Q: A tryptophan on one of the target's helices sits amid the binding site, with tyrosines around it. What are the two proteins?

A: The target is a Panacea domain-containing protein from Eikenella, possibly just one domain of it, and the binder is a helical minibinder of 67 residues. Structures and outcomes alike are computed here, with no lab measurement behind them.

Q: Here is the target: MNDLAYVMAYFCKNYPHKNEISNARLTKMVYLADLFSIETRNIPITKIRWYFDNYGPYVDSIKNEAENNSIFKAIDDETIYGTPKLQIKLADNSLNLSNQSRDYDYILDKVIQETKHLNWNDFIRYVYNTNPVKQGHRYSYLNLNSAENHSKP

And here is the starting binder, our first baseline: MKTADEILKAFIKWLKENGKMGELVKFSDSDDEEALKKLFKDFYPEDMSDKDVELIIASAVHLIKYQ

Here is the predicted structure of the unmutated complex.
Amino acid sequence: MNDLAYVMAYFCKNYPHKNEISNARLTKMVYLADLFSIETRNIPITKIRWYFDNYGPYVDSIKNEAENNSIFKAIDDETIYGTPKLQIKLADNSLNLSNQSRDYDYILDKVIQETKHLNWNDFIRYVYNTNPVKQGHRYSYLNLNSAENHSKP
Amino acid sequence: MKTADEILKAFIKWLKENGKMGELVKFSDSDDEEALKKLFKDFYPEDMSDKDVELIIASAVHLIKYQ
């Protein structure tokens, strides 16, 4: 299992609010995983080159993985606001990740803990307050490098 | 008195009821910040900080365009 698929499966399995795992939320959670990994280990988890789209970090990689990898299901559904969402789920909830555990699992746990209590507005605010987004320019690639992401006193 | 989440929910409802969902998408796709702010102001004429307006618009765009 490649790192992107593992990270996605980890979140689908371990995020407590599984019905909130949309393409949009999962994409932002993977972004946070890469950012936290660079901040703590100086290397990203995934090989994604994160893009500053219209409204923050985005790539098609998560949607493409969910649609093309049979361990996932991508299901048309509706948000609590009544708007369309692409729900991403494990095809088989009994999928065993514990025999494939990664050294970066603690980073994925941190992403879950930091975000699980946030409503949608607060989650978007959390992502927008990360240094790569604050320092980035729309329609260009984000710089997740920790040396450039630290605020100086 | 209203939280940002309550305002977001009301904004989505207002856009649907007034047939304005397409305008939100159009102005977002063209990166027309002034039109987006005006659209929000037609919904919510009360004072709100530019940061909070931008956040609610971004949150709404994320709910409507994707997914």
């Amino acid at each position: 299992m490649n790192d992107l698929a593992y990270v996605m499966a980890y979140f689908c399995k371990n995020y407590p609010h599984k019905n909130e795992i949309s393409n949009a939320r999962l994409t932002k959670m993977v972004y946070l995983a890469d950012l936290f990994s660079i901040e703590t280990r100086n290397i990203p988890i995934t090989k994604i080159r994160w893009y500053f789209d219209n409204y923050g970090p985005y790539v098609d990689s998560i949607k493409n993985e969910a649609e093309n990898n049979s361990i996932f299901k991508a299901i048309d559904d509706e948000t609590i606001y009544g708007t369309p969402k692409l729900q991403i789920k494990l095809a088989d909830n009994s999928l065993n990740l514990s025999n494939q555990s990664r050294d970066y699992d603690y980073i994925l746990d941190k992403v879950i803990q930091e975000t699980k209590h946030l409503n949608w507005n607060d989650f978007i605010r959390y992502v927008y307050n990360t240094n790569p987004v604050k320092q980035g320019h729309r329609y260009s690639y984000l710089n997740l490098n920790s040396a450039e992401n630290h605020s100086k006193p | 008195m209203k939280t940002a989440d309550e305002i977001l929910k009301a904004f989505i409802k207002w856009l649907k009821e007034n047939g304005k969902m397409g305008e939100l998408v159009k102005f977002s796709d063209s990166d027309d910040e002034e039109a987006l702010k005006k659209l929000f102001k037609d919904f919510y004429p009360e004072d709100m900080s530019d940061k909070d307006v931008e956040l609610i618009i971004a949150s709404a765009v994320h709910l409507i365009k994707y997914q």

Binder Ser59, in helix 4, hydrogen-bonds to target Asn121 and, through its backbone, to that tryptophan, Trp120. What is the expected effect of Ser59Lys?

A: It is expected to diminish binding. The model cannot place this binder reliably, so there are no contacts to interpret. A long, charged side chain may not fit here.

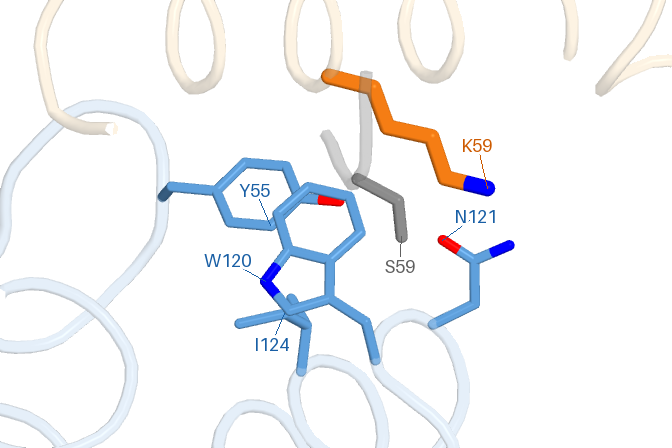
Ser59Lys near target Tyr55, Trp120, Asn121 and Ile124, with the old side chain gray, the new one orange and target residues blue. Throughout, dashed lines are the polar contacts of just the one model drawn; the discussion ignores those that don't recur across predictions.

Q: Is it correct that Ser59Trp, replacing the same hydrogen-bonding serine, outperforms the baseline?

A: No, it is predicted to underperform, again with an uncertain placement. Lysine and tryptophan share little except size, which suggests that space is tight.

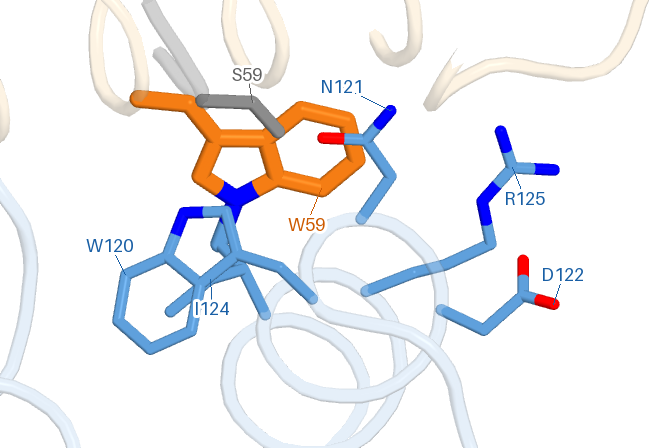
Ser59Trp near target Trp120, Asn121, Ile124 and Arg125.

Q: The backbone of binder Ser28, in helix 2, hydrogen-bonds to target Asn54. True or false: Ser28Ala would boost affinity.

A: False; predicted affinity stays level. Alanine keeps that bond and rests against target Tyr55, so the hydroxyl seems dispensable.

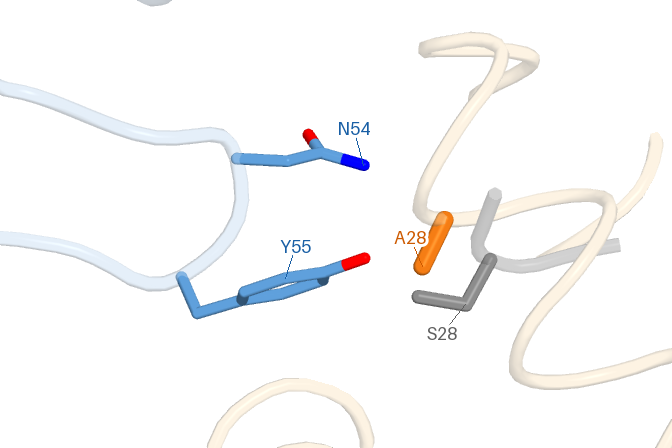
Ser28Ala beside target Asn54 and Tyr55.

Q: Binder Ala4, in helix 1, lies against target Asn121 and bonds to it through the backbone. Is Ala4Ser a downgrade?

A: No, it is predicted to be a lateral move. Serine loses the packing but keeps the backbone hydrogen bond, which may be why little changes.

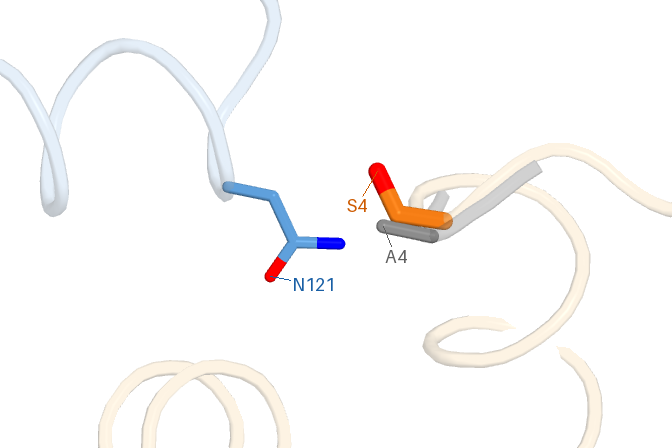
Ala4Ser beside target Asn121.

Q: Back at binder Ser59, with its bonds to target Trp120 and Asn121, what should Ser59Ala do?

A: It is expected to have essentially no effect. Alanine gives up the bond to Asn121, keeps the one to Trp120 and nestles against target Ile124. Small size apparently matters more here than the hydroxyl.

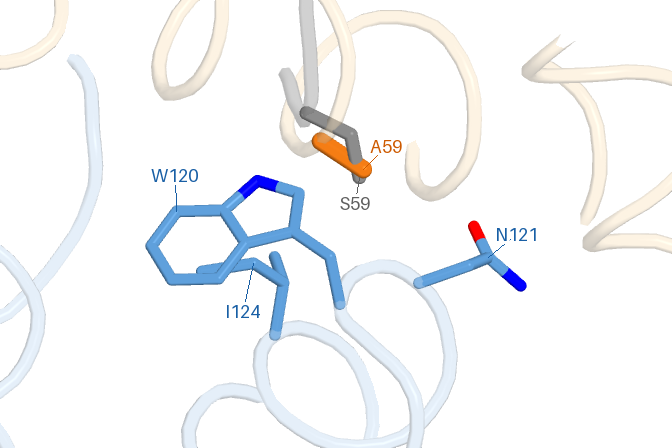
Ser59Ala near target Trp120, Asn121 and Ile124.

Q: Binder Asp31, in a loop, forms a salt bridge with target Arg138. Does Asp31Gly outperform the baseline?

A: No, predicted performance is on par. Glycine loses the bridge and only grazes target Tyr139. Binder Glu33 still pairs with Arg138, perhaps covering the loss.

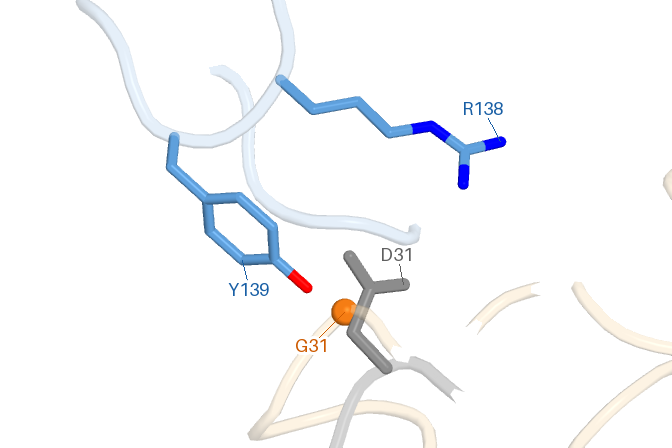
Asp31Gly near target Arg138 and Tyr139.

Q: Binder Leu55, in helix 4, leans on target Ile124 and Arg125. True or false: Leu55Ile would raise affinity.

A: True; predicted affinity rises sharply, and this design becomes the baseline. Isoleucine sits against target Arg125 and Tyr128. Binder Asp52 gains a salt bridge to Arg125, and binder Tyr66 meets target Tyr55. Branching closer to the backbone may seat the helix better. The bridge alone is an unlikely explanation, since it also appears with Ser59Ala.

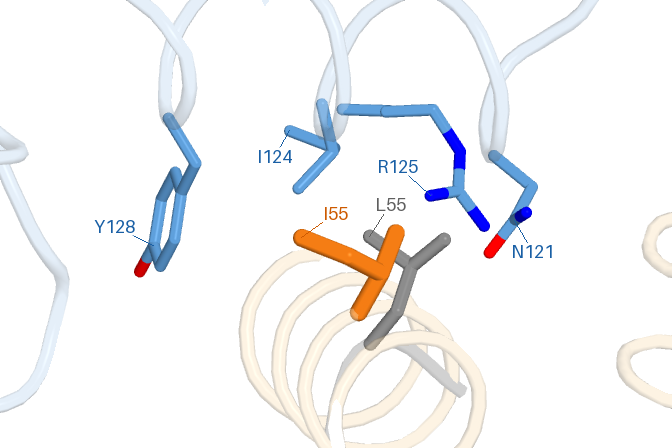
Leu55Ile near target Asn121, Ile124, Arg125 and Tyr128.

Q: Binder Asp29, in helix 2, just brushes target Asn54 and Tyr55. Should Asp29His count as a downgrade?

A: No, the prediction is essentially unchanged. Histidine makes no lasting contact with the target, and gains and losses elsewhere seem to cancel.

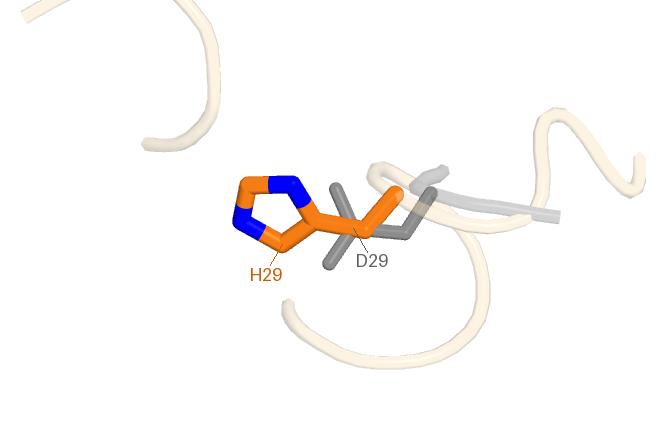
Asp29His, with the old binder laid onto the new pose and no target residue close enough to draw.

Q: Binder Ile56, in helix 4, has only a glancing contact with target Asn121. What is expected of Ile56Pro?

A: It is expected to diminish binding greatly. Proline also just skims Asn121, but binder Asp52 loses its bridge to target Arg125, and binder Tyr66 leaves target Tyr55. Lacking a backbone amide hydrogen, proline probably distorts the helix that carries much of the interface.

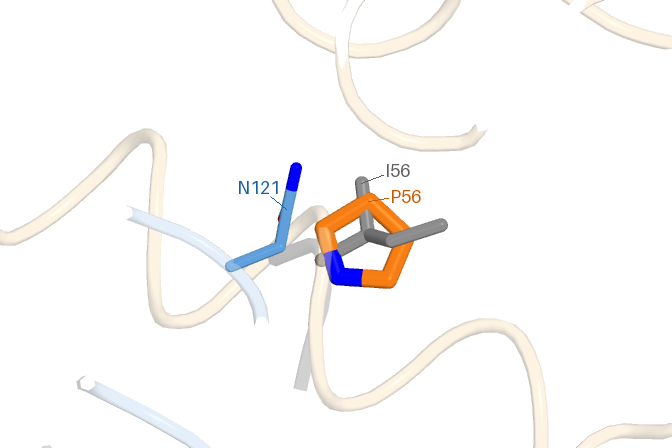
Ile56Pro beside target Asn121.

Q: In the current baseline, binder Ala4 hardly reaches target Asn121. Is it correct that Ala4Asn does better?

A: Correct; it is predicted to outperform the baseline and takes its place. Asparagine itself only brushes target Asn121 and Arg125. Nearby, though, binder Asp5 gains packing and a hydrogen bond with Asn121, and binder Lys9 bonds to the backbone of target Ile80, while binder His62 loses touch with target Lys28. The benefit may be indirect, with helix 1 settling in a way that serine did not encourage on the earlier baseline.

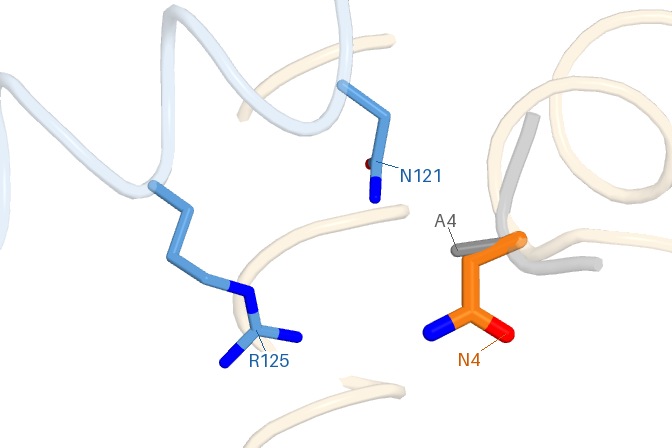
Ala4Asn near target Asn121 and Arg125.

Q: Binder Asp5 hydrogen-bonds to target Tyr81 and the backbone of Asn121, and lies against both and Asn119. True or false: Asp5His would boost affinity.

A: False; predicted affinity falls steeply. Histidine keeps the contacts with Tyr81 and Asn119 but loses Asn121, and binder Lys9 lets go of target Ile80. Asn121 lies at the start of a target helix, where a carboxylate suits the exposed backbone amides, and histidine is probably a poor stand-in.

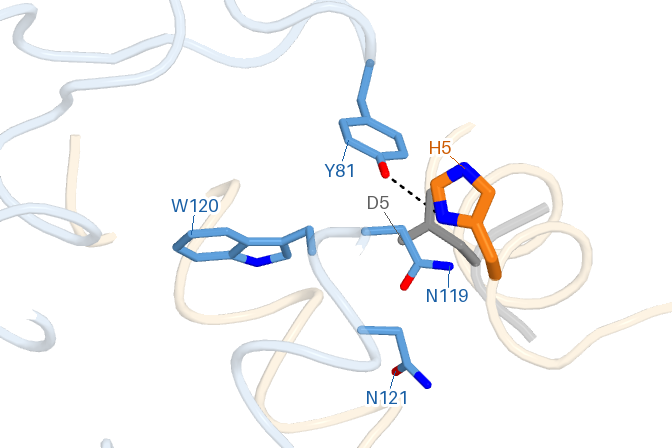
Asp5His near target Tyr81, Asn119, Trp120 and Asn121.

Q: Binder His62, in helix 4, bonds to the backbone of target Tyr55 and packs against Tyr55, Trp120 and Ile124. Is His62Asp a downgrade?

A: No, it is a predicted upgrade and the new baseline. Aspartate keeps only Ile124 of those partners but forms a salt bridge with target Lys28. Binder Lys65 also gains a hydrogen bond to target Asn54, and the backbone of binder Tyr66 one to target Asn23. Matching the lysine's charge seems worth more than the ring's packing.

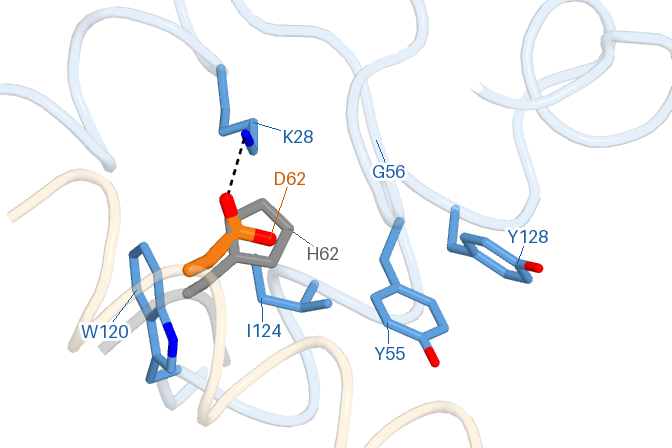
His62Asp near target Lys28, Tyr55, Trp120, Ile124 and Tyr128.

Q: Binder Tyr66, late in helix 4, has that bond to target Asn23, another to Asp53, and packing against Tyr58. What should Tyr66His do?

A: It is expected to weaken binding. Histidine retains the Asn23 and Tyr58 contacts but merely rests against Asp53, and binder Ser28 and Lys65 lose their bonds to target Asn54. The shorter side chain probably cannot reproduce tyrosine's hydrogen bond.

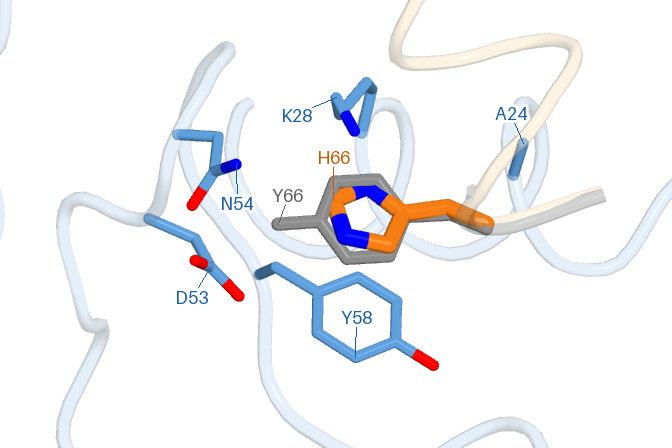
Tyr66His near target Lys28, Asp53, Asn54 and Tyr58.

Q: Binder Lys2, just before helix 1, has no lasting contact with the target. Does Lys2Leu outperform the baseline?

A: No, it is predicted to underperform. Leucine stays clear of the target too, while binder Ile12 slips off target Tyr81 and Thr83. Helix 1 may shift, but the contacts give no direct cause.

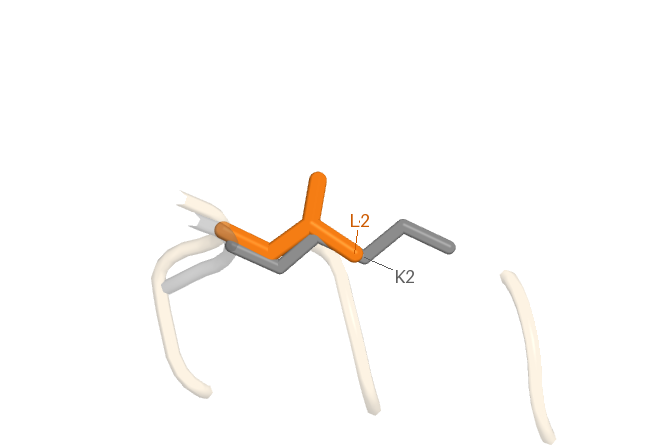
Lys2Leu, with no target residue close enough to draw.

Q: Binder Glu33, in helix 3, makes a salt bridge with target Arg138. True or false: Glu33Ile would increase affinity.

A: False; predicted affinity goes down. Isoleucine only grazes target Tyr55 and Arg138 and cannot pair with the charge. Glu33 may matter more than binder Asp31, although the two were replaced on different baselines.

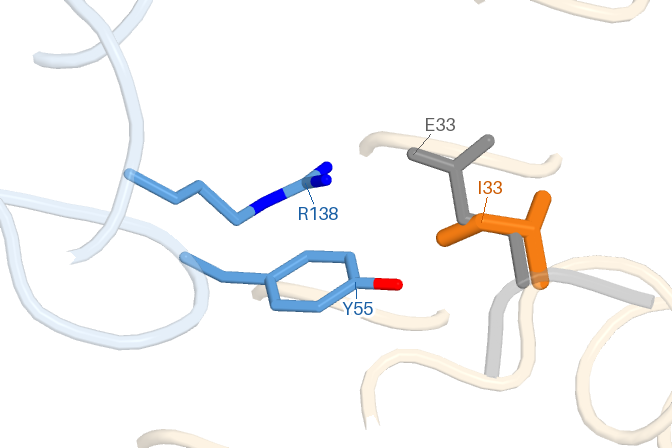
Glu33Ile near target Tyr55 and Arg138.

Q: Binder Val25, in helix 2, does not steadily touch the target. Would Val25Ile be a downgrade?

A: No, it is a lateral move in the prediction. Isoleucine also stays off the target, and the extra carbon seems easily accommodated.

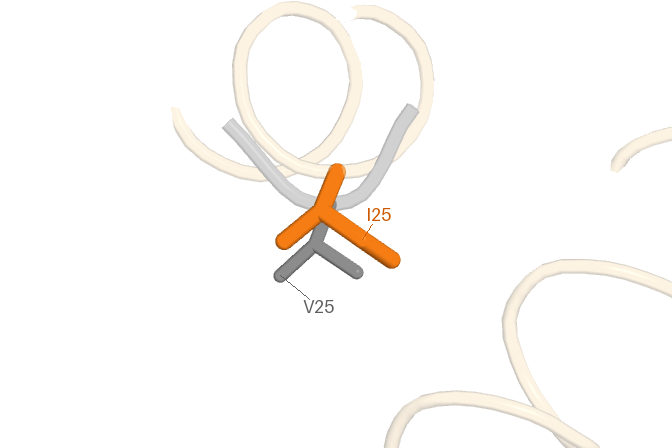
Val25Ile, with no target residue close enough to draw.

Q: Binder Ile56 still only skims target Asn121. What is the expected effect of Ile56Leu?

A: It is expected to diminish binding. Leucine's own contact is just as faint, but binder Asp5 loses Asn121 and binder Lys9 loses target Ile80. Since proline also fares poorly, isoleucine's shape may help position the binder's helices.

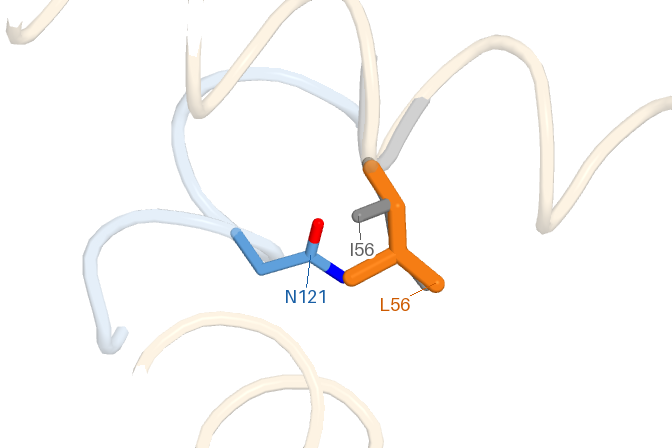
Ile56Leu beside target Asn121.

Q: Which design is best overall?

A: Ala4Asn + Leu55Ile + His62Asp has a confidently modelled interface and is predicted to bind far better than the start. Its sequence is: MKTNDEILKAFIKWLKENGKMGELVKFSDSDDEEALKKLFKDFYPEDMSDKDVEIIIASAVDLIKYQ

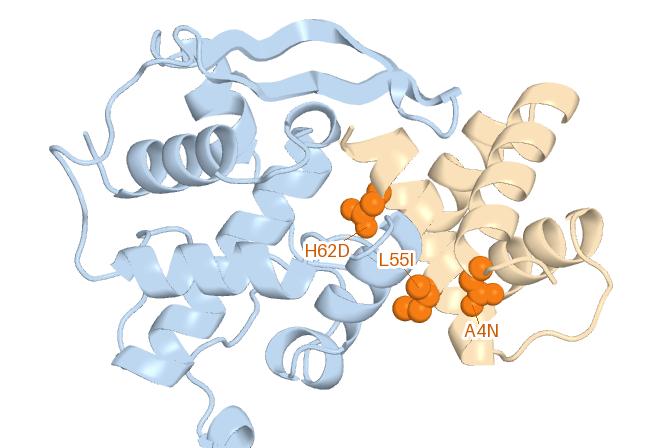
The final complex, with the target pale blue, the binder pale orange and side chains that differ from the start as orange spheres.

Q: What does this target want from a binder?

A: The predictions favor a well-seated helix 4. That means isoleucine at binder position 55 against target Arg125 and Tyr128, serine or alanine at 59 beside target Trp120, aspartate at 62 facing target Lys28, and tyrosine at 66 reaching target Asp53 and Tyr58.

In helix 1 they favor asparagine at 4 and aspartate at 5, near target Asn121, and in helix 3 they favor glutamate at 33, paired with target Arg138. Binder Leu8, Ile12 and Leu63 cover target Tyr81, and binder Leu36, Ile57, Ala58 and Val61 surround target Tyr55, though no substitution tests these. Binder positions 25, 28, 29 and 31 tolerate the changes tried.

The predictions argue against bulk at binder position 59, proline within helix 4, histidine at 5 or 66, and a hydrophobic replacement at 33. They also favor keeping binder Lys2 and Ile56, which seem to matter despite little or no contact with the target.